The starting design was a 63-residue minibinder set against a putative restriction endonuclease domain-containing protein from Cyanophyceae.

Starting binder: MIFKRSPPGAFRAYDEKVDEIIEERGLTSDEEVRKLLKELFDKSTDAMEKMFLQELFNFYKNQ

Target, possibly one domain of the full protein: MIANPETLYLTPDEYLSCEEKSDIKHEYRQGEVYAVAGASNNHVLIAVNVITLLRNHLRGKGCRVYASDTKVKIESVNTYYYPDIAISCDERDRNLTQYICHPCLIIEVLSDSTEAFDRGDKFADYRRLESLKEYVLISQNTKRVDTFSKNEQEQWLLQSYQESEQLTLNTLEFSCLVSDIYEDITEPNE

Modelled complex:
Amino acid sequence: MIANPETLYLTPDEYLSCEEKSDIKHEYRQGEVYAVAGASNNHVLIAVNVITLLRNHLRGKGCRVYASDTKVKIESVNTYYYPDIAISCDERDRNLTQYICHPCLIIEVLSDSTEAFDRGDKFADYRRLESLKEYVLISQNTKRVDTFSKNEQEQWLLQSYQESEQLTLNTLEFSCLVSDIYEDITEPNE
Amino acid sequence: MIFKRSPPGAFRAYDEKVDEIIEERGLTSDEEVRKLLKELFDKSTDAMEKMFLQELFNFYKNQ
Repeated sequence: MIANPETLYLTPDEYLSCEEKSDIKHEYRQGEVYAVAGASNNHVLIAVNVITLLRNHLRGKGCRVYASDTKVKIESVNTYYYPDIAISCDERDRNLTQYICHPCLIIEVLSDSTEAFDRGDKFADYRRLESLKEYVLISQNTKRVDTFSKNEQEQWLLQSYQESEQLTLNTLEFSCLVSDIYEDITEPNE
Repeated sequence: MIFKRSPPGAFRAYDEKVDEIIEERGLTSDEEVRKLLKELFDKSTDAMEKMFLQELFNFYKNQ
């Protein structure tokens, strides 16, 4: 085995052990950790709106809605991320305590500092999950939602939704008004 | 201004230890500091110390 001279490698077990004790969250990618910035109040309120809508819809259907403190493990690239929201309907995830491995849907609320990564390399890593069928990006700066949905030909199709439109998440047989996602948030004065 | 790195308080002691070694050895380049950090990382058996050293190594990596 040849060590990469440009990096220091933490094992997954070292990462998970530290993460249990850490005051801040870190994402992990192939031996390296990256601190996760705290969320703004609007970020949190948007996530609460989405969690509420999905939890109500999924009640009794065998799916779980996970909030931002649950890690998603992507074993094929030795990576752990904290999505803002993840949905798993897979029994194999039910008994895991530190992470899940088989989400069918992941939702990220975008911030200026994370948008390029969430649209780029993070999404590429999430696509390695065979279980993943939809990836949703919710803007904070405008009232817009982008979805990427995997079809039967393994292609990812982008759809964009504006405030006046109805968001559809076919994987969950779910629909809502985009405006409901942004209910009760405070617009920045700039 | 809100852009600020906020490492856990335990990292302050590690940070001070590293700064002392940098001064004692007279290290003046990011490459020299990265070599020190790798030495300390390879010797460490403390996962929290290793996480700190990796974060600091990456701070100096792009200079």

All structures here were computed, and each change in binding reflects how a predictive model rated that variant's interface rather than a measurement.

The binder leaned mainly on its second and third helices. From helix 2, Lys38 rested on target Leu8, and Phe41 covered the target loop at Leu8, Tyr9 and Leu10. From helix 3, Ala47 and Lys50 met Glu14 on a target helix, Lys50 through a salt bridge. Binder Met48 touched target Cys18, while Met51 reached Cys18 and the strand residues His26 and Val33.

Further along helix 3, Gln54 hydrogen-bonded to the target backbone at Leu8, Gly31 and Val33, and Glu55 to target His26. Binder Phe57 lay along target Glu6, Thr7 and Leu8, and the loop residue Lys61 hydrogen-bonded to the Glu6 backbone. Each mutant was compared with the parent sequence, meaning the best design up to that point.

The first mutant, p.Ala10Met, gave a predicted gain in binding. Alanine at this helix 1 position had made no consistent contact, whereas methionine packed against Ser22 and Asp23 in a target loop. The longer, flexible side chain probably bridged a gap that a methyl group could not. This mutant became the parent sequence.

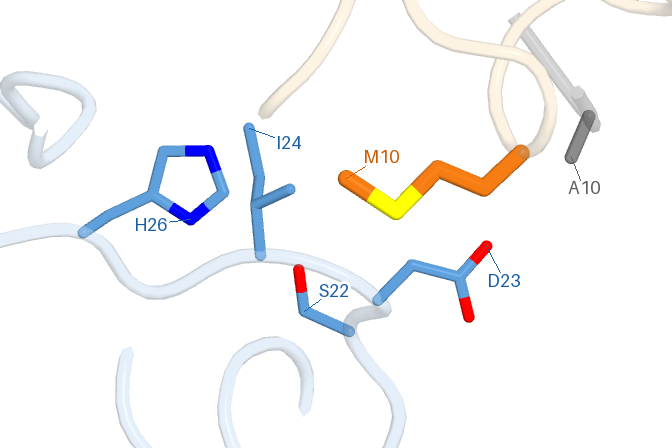
Binder p.Ala10Met beside target Ser22, Asp23, Ile24 and His26, with the old side chain in gray, the new one in orange and target residues in blue. Each close-up shows one of several predicted models, with close polar atoms joined by dashes; a bond that most other predictions lack is treated as absent in the text.

Combining p.Lys38Thr with p.Leu53Asp reduced predicted binding sharply. In the parent sequence, Lys38 in helix 2 had packed against target Leu8, and Leu53 in helix 3 had only grazed it. The mutant could not be placed reliably on the target. A shorter side chain at 38 or a charge near the leucine might have been responsible, but the effects could not be separated. Both substitutions were dropped.

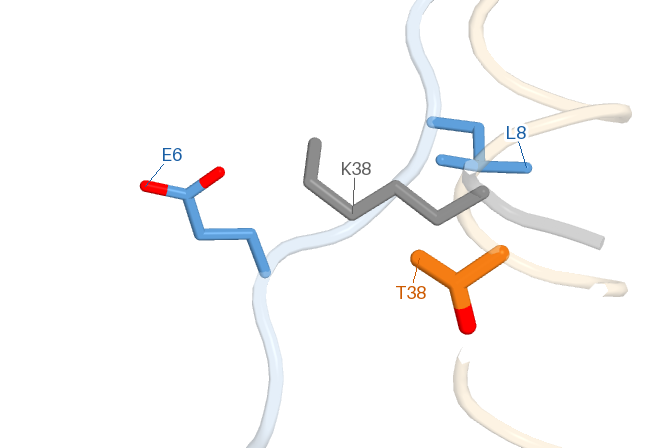
Binder p.Lys38Thr near target Glu6 and Leu8, with the mutant overlaid on the parent's pose.

With p.Phe41Ile, predicted affinity was lower. The phenylalanine in helix 2 had lain against target Leu8 and Tyr9, and the isoleucine mutant had no dependable bound arrangement to inspect. Isoleucine is hydrophobic too, so the broad, flat shape of the ring seemed to matter for covering this loop. Phe41 stayed.

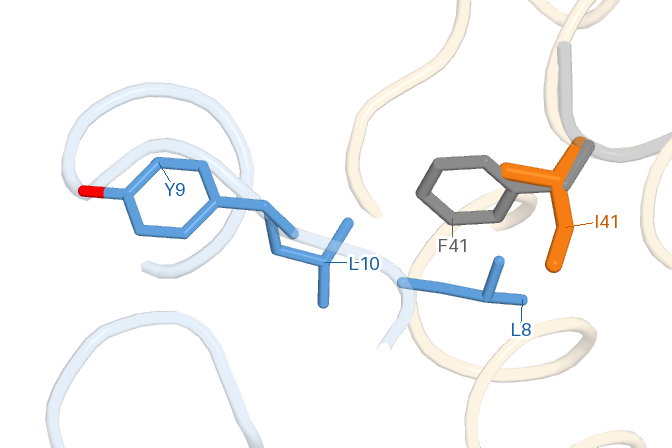
Binder p.Phe41Ile with target Leu8, Tyr9 and Leu10, superimposed on the parent's pose.

The substitution p.Phe57Leu led to a predicted loss. Phe57 in helix 3 had packed on target Glu6 and Leu8, but with leucine the binder's position became uncertain. The smaller side chain presumably covered less of this extended loop, and it was not kept.

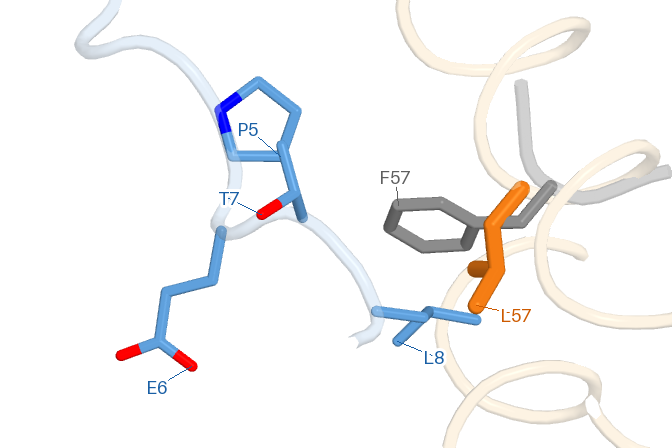
Binder p.Phe57Leu alongside target Pro5, Glu6, Thr7 and Leu8, placed in the parent's pose.

Predicted binding fell steeply with p.Phe41Gln. The ring that had met target Leu8 and Tyr9 gave way to a polar amide, and no trustworthy complex emerged. Glutamine fared worse than isoleucine, suggesting that nonpolar character counted here in addition to shape. The parent sequence was retained.

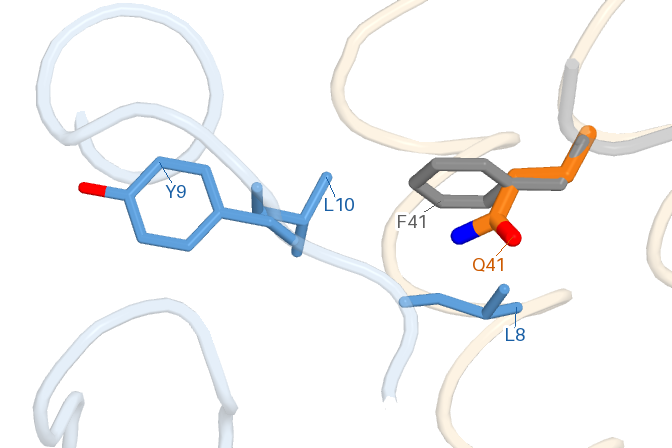
Binder p.Phe41Gln with target Leu8, Tyr9 and Leu10, overlaid on the parent's pose.

For p.Glu55Pro, predicted affinity was much lower. Glu55 had hydrogen-bonded to target His26 and packed against Val33, while the proline mutant lacked a well-defined placement. Proline has no backbone amide hydrogen and tends to bend a helix, so it may have distorted helix 3, which carried most of the interface. It was discarded.

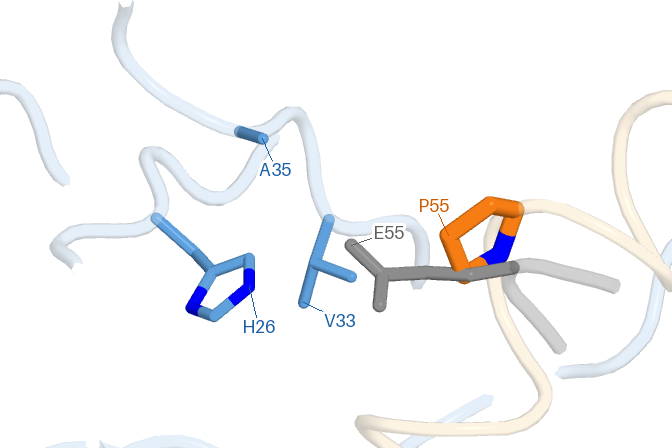
Binder p.Glu55Pro near target His26, Val33 and Ala35, shown in the parent's pose.

The mutant p.Lys38Glu produced a large predicted loss. Lysine had leaned on target Leu8, and with glutamate the complex could not be modelled with confidence. Glutamate offers a shorter hydrocarbon stretch for packing and might also have been repelled by target Glu6. Lys38 remained, as both mutants that shortened it had fared poorly.

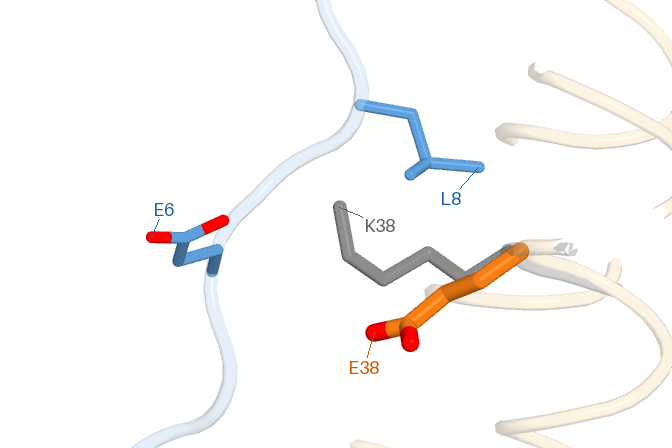
Binder p.Lys38Glu beside target Glu6 and Leu8, superimposed on the parent's pose.

Predicted binding was improved by p.Lys61Arg. Although Lys61 had touched target Glu6 in the starting model, it held no stable contact in the parent sequence. Arginine formed a salt bridge with Glu32 on a target strand, probably helped by its reach and its broad guanidinium group. The substitution was carried forward.

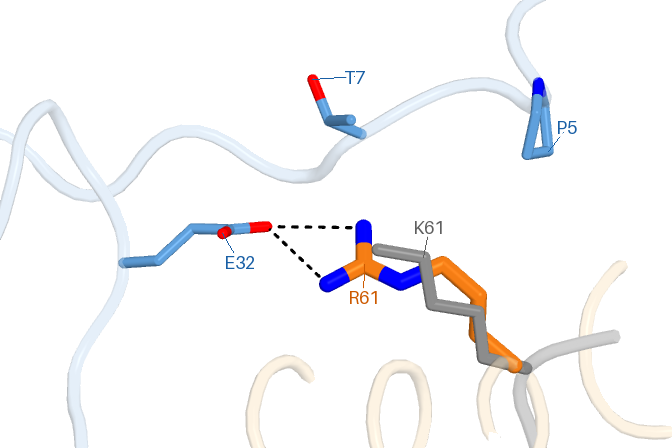
Binder p.Lys61Arg with target Pro5, Thr7 and Glu32.

Introducing p.Glu55Met raised predicted affinity. The glutamate's hydrogen bond to target His26 was lost, and methionine packed on both His26 and Val33. This strand surface apparently suited nonpolar contact better than a charged group, which is costly to strip of water. Met55 joined the parent sequence.

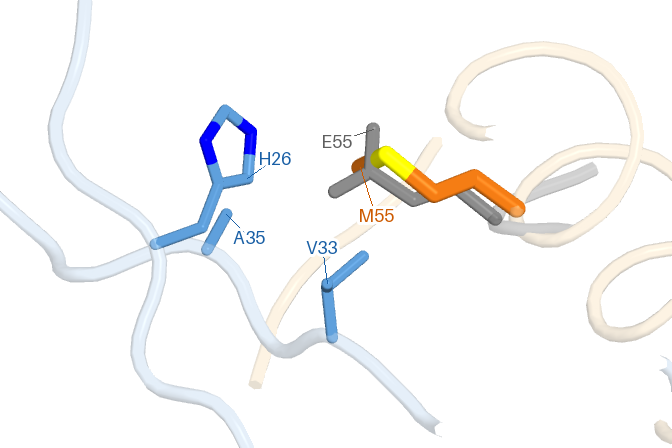
Binder p.Glu55Met against target His26, Val33 and Ala35.

With p.Phe57Asn, predicted binding was reduced. Asparagine still touched target Leu8, but replaced the ring's packing on Glu6 with a hydrogen bond to that residue's backbone. The bond evidently did not make up for the smaller surface. Together with the leucine result, this argued for a large aromatic side chain, and Phe57 was kept.

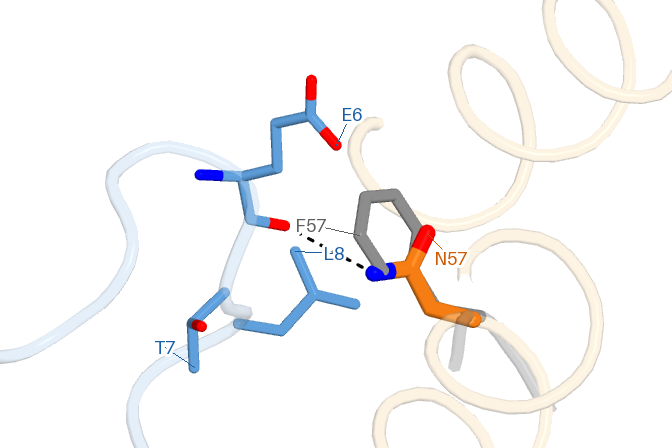
Binder p.Phe57Asn next to target Glu6, Thr7 and Leu8.

The substitution p.Lys50Gln brought a large predicted loss. Lys50 in helix 3 had both packed against target Glu14 and formed a salt bridge with it, whereas neutral glutamine only brushed Leu10 and Glu14. Elsewhere, binder Phe41 lost contact with target Tyr9, and binder Met48 with target Lys21. The charge pair therefore seemed to help seat the wider interface, and lysine was retained.

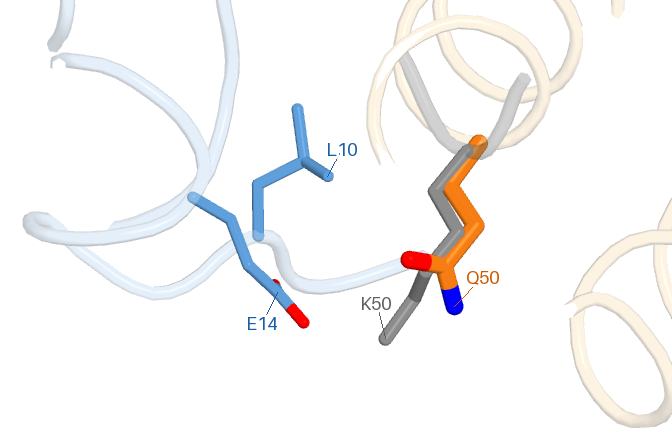
Binder p.Lys50Gln near target Leu10 and Glu14.

Predicted binding was essentially unchanged by p.Gln54Asn. The shorter amide preserved the hydrogen bonds to the target backbone at Leu8, Gly31 and Val33. It gave up packing on Leu8 and Glu32, while binder Phe57 picked up contact with target Thr7. Either amide appeared able to satisfy these backbone groups, and the parent sequence kept Gln54.

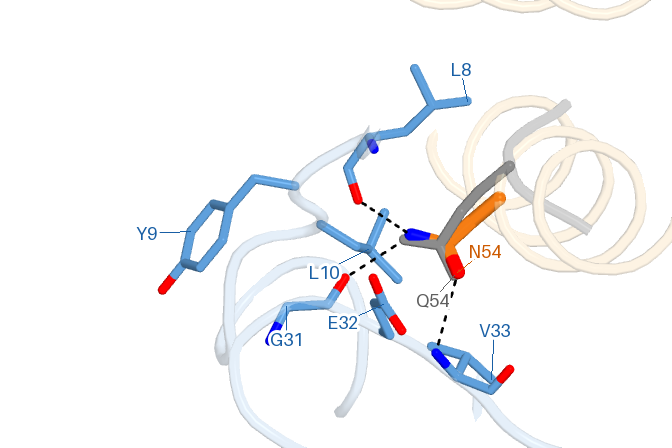
Binder p.Gln54Asn among target Leu8, Tyr9, Leu10, Gly31, Glu32 and Val33.

When p.Met10Ala was paired with p.Phe57Leu, predicted affinity was far lower. Alanine lost the packing on target Ser22 and Asp23, and leucine held target Leu8 but not Glu6. Binder Arg61 switched its salt bridge from target Glu32 to Glu6, and binder Phe41 lost target Tyr9. Ala10 and Leu57 had each been the poorer choice in earlier comparisons, so both plausibly contributed. Neither was adopted.

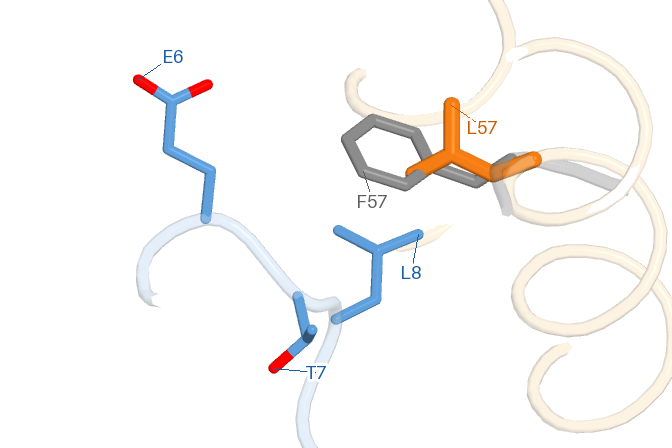
Binder p.Phe57Leu, from the double mutant, with target Glu6, Thr7 and Leu8.

Together, p.Gln54Asn and p.Asn58Arg yielded a predicted gain. Asn54 kept the backbone hydrogen bonds and packed on target Val33 instead of Leu8 and Glu32. Further along helix 3, Asn58 had scarcely reached target Glu32, but arginine formed a salt bridge with it, hydrogen-bonded to the Val33 backbone and packed on Tyr34. Binder Met51 also gained contact with target Tyr15, and binder Phe57 with target Thr7. Since p.Gln54Asn alone had been neutral in the same parent sequence, Arg58 was the likely source of the gain, although it was never tested without Asn54. Both were carried forward.

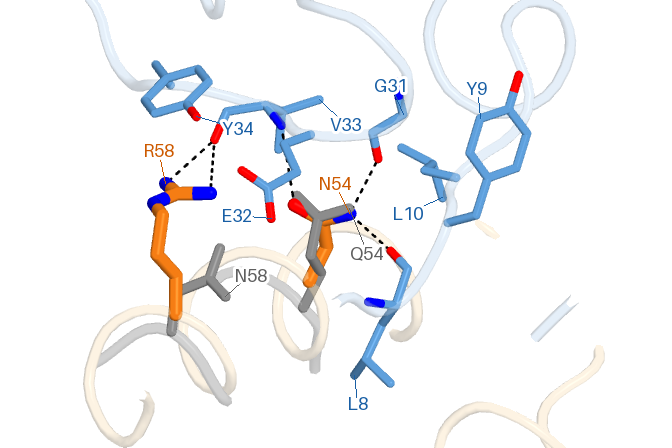
Binder p.Gln54Asn and p.Asn58Arg with target Leu8, Tyr9, Leu10, Gly31, Glu32, Val33 and Tyr34.

The pair p.Asp19Glu and p.Ala47Pro left predicted affinity about level. Position 19 in helix 1 made no lasting target contact with either acid, and proline packed on target Glu14 as alanine had. Position 47 lies near the start of helix 3, where proline is usually easier to accommodate than in mid-helix, which may explain the contrast with position 55. The parent sequence stood.

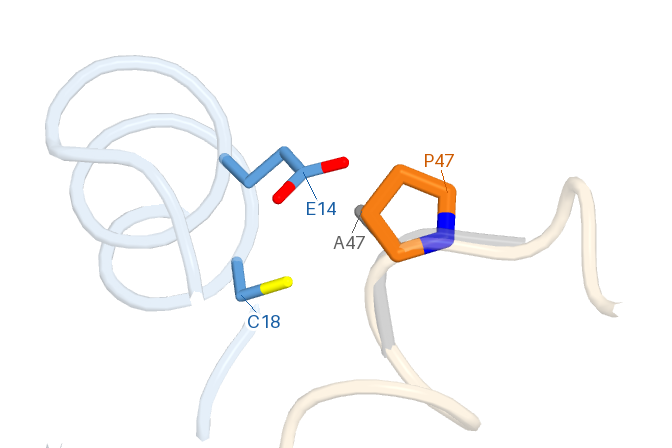
Binder p.Ala47Pro beside target Glu14 and Cys18.

The best design overall carried p.Ala10Met, p.Gln54Asn, p.Glu55Met, p.Asn58Arg and p.Lys61Arg. Its predicted binding was greatly improved over the start, and its interface was modelled with confidence.

Final binder: MIFKRSPPGMFRAYDEKVDEIIEERGLTSDEEVRKLLKELFDKSTDAMEKMFLNMLFRFYRNQ

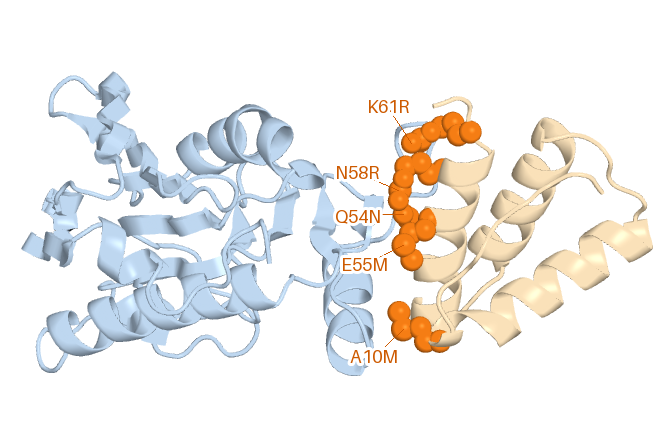
The whole final complex, with the target in pale blue, the binder in pale orange and side chains that differ from the start as orange spheres.

Against this target, the predictions favored covering the loop around Leu8 with aromatic rings at binder positions 41 and 57, alongside the long side chain of Lys38. They favored positive charge facing the target's glutamates, with Lys50 at Glu14 and arginines at 58 and 61 at Glu32. Methionine suited position 55, against target His26 and Val33, and position 10, against target Ser22 and Asp23. Binder Met48 and Met51 packed around target Cys18 in both the starting and final designs, but were never varied. At position 54, either glutamine or asparagine could bond to the target backbone. The predictions disfavored smaller or polar replacements for the two phenylalanines, an acid at 38, loss of the charge at 50, and proline in the middle of helix 3.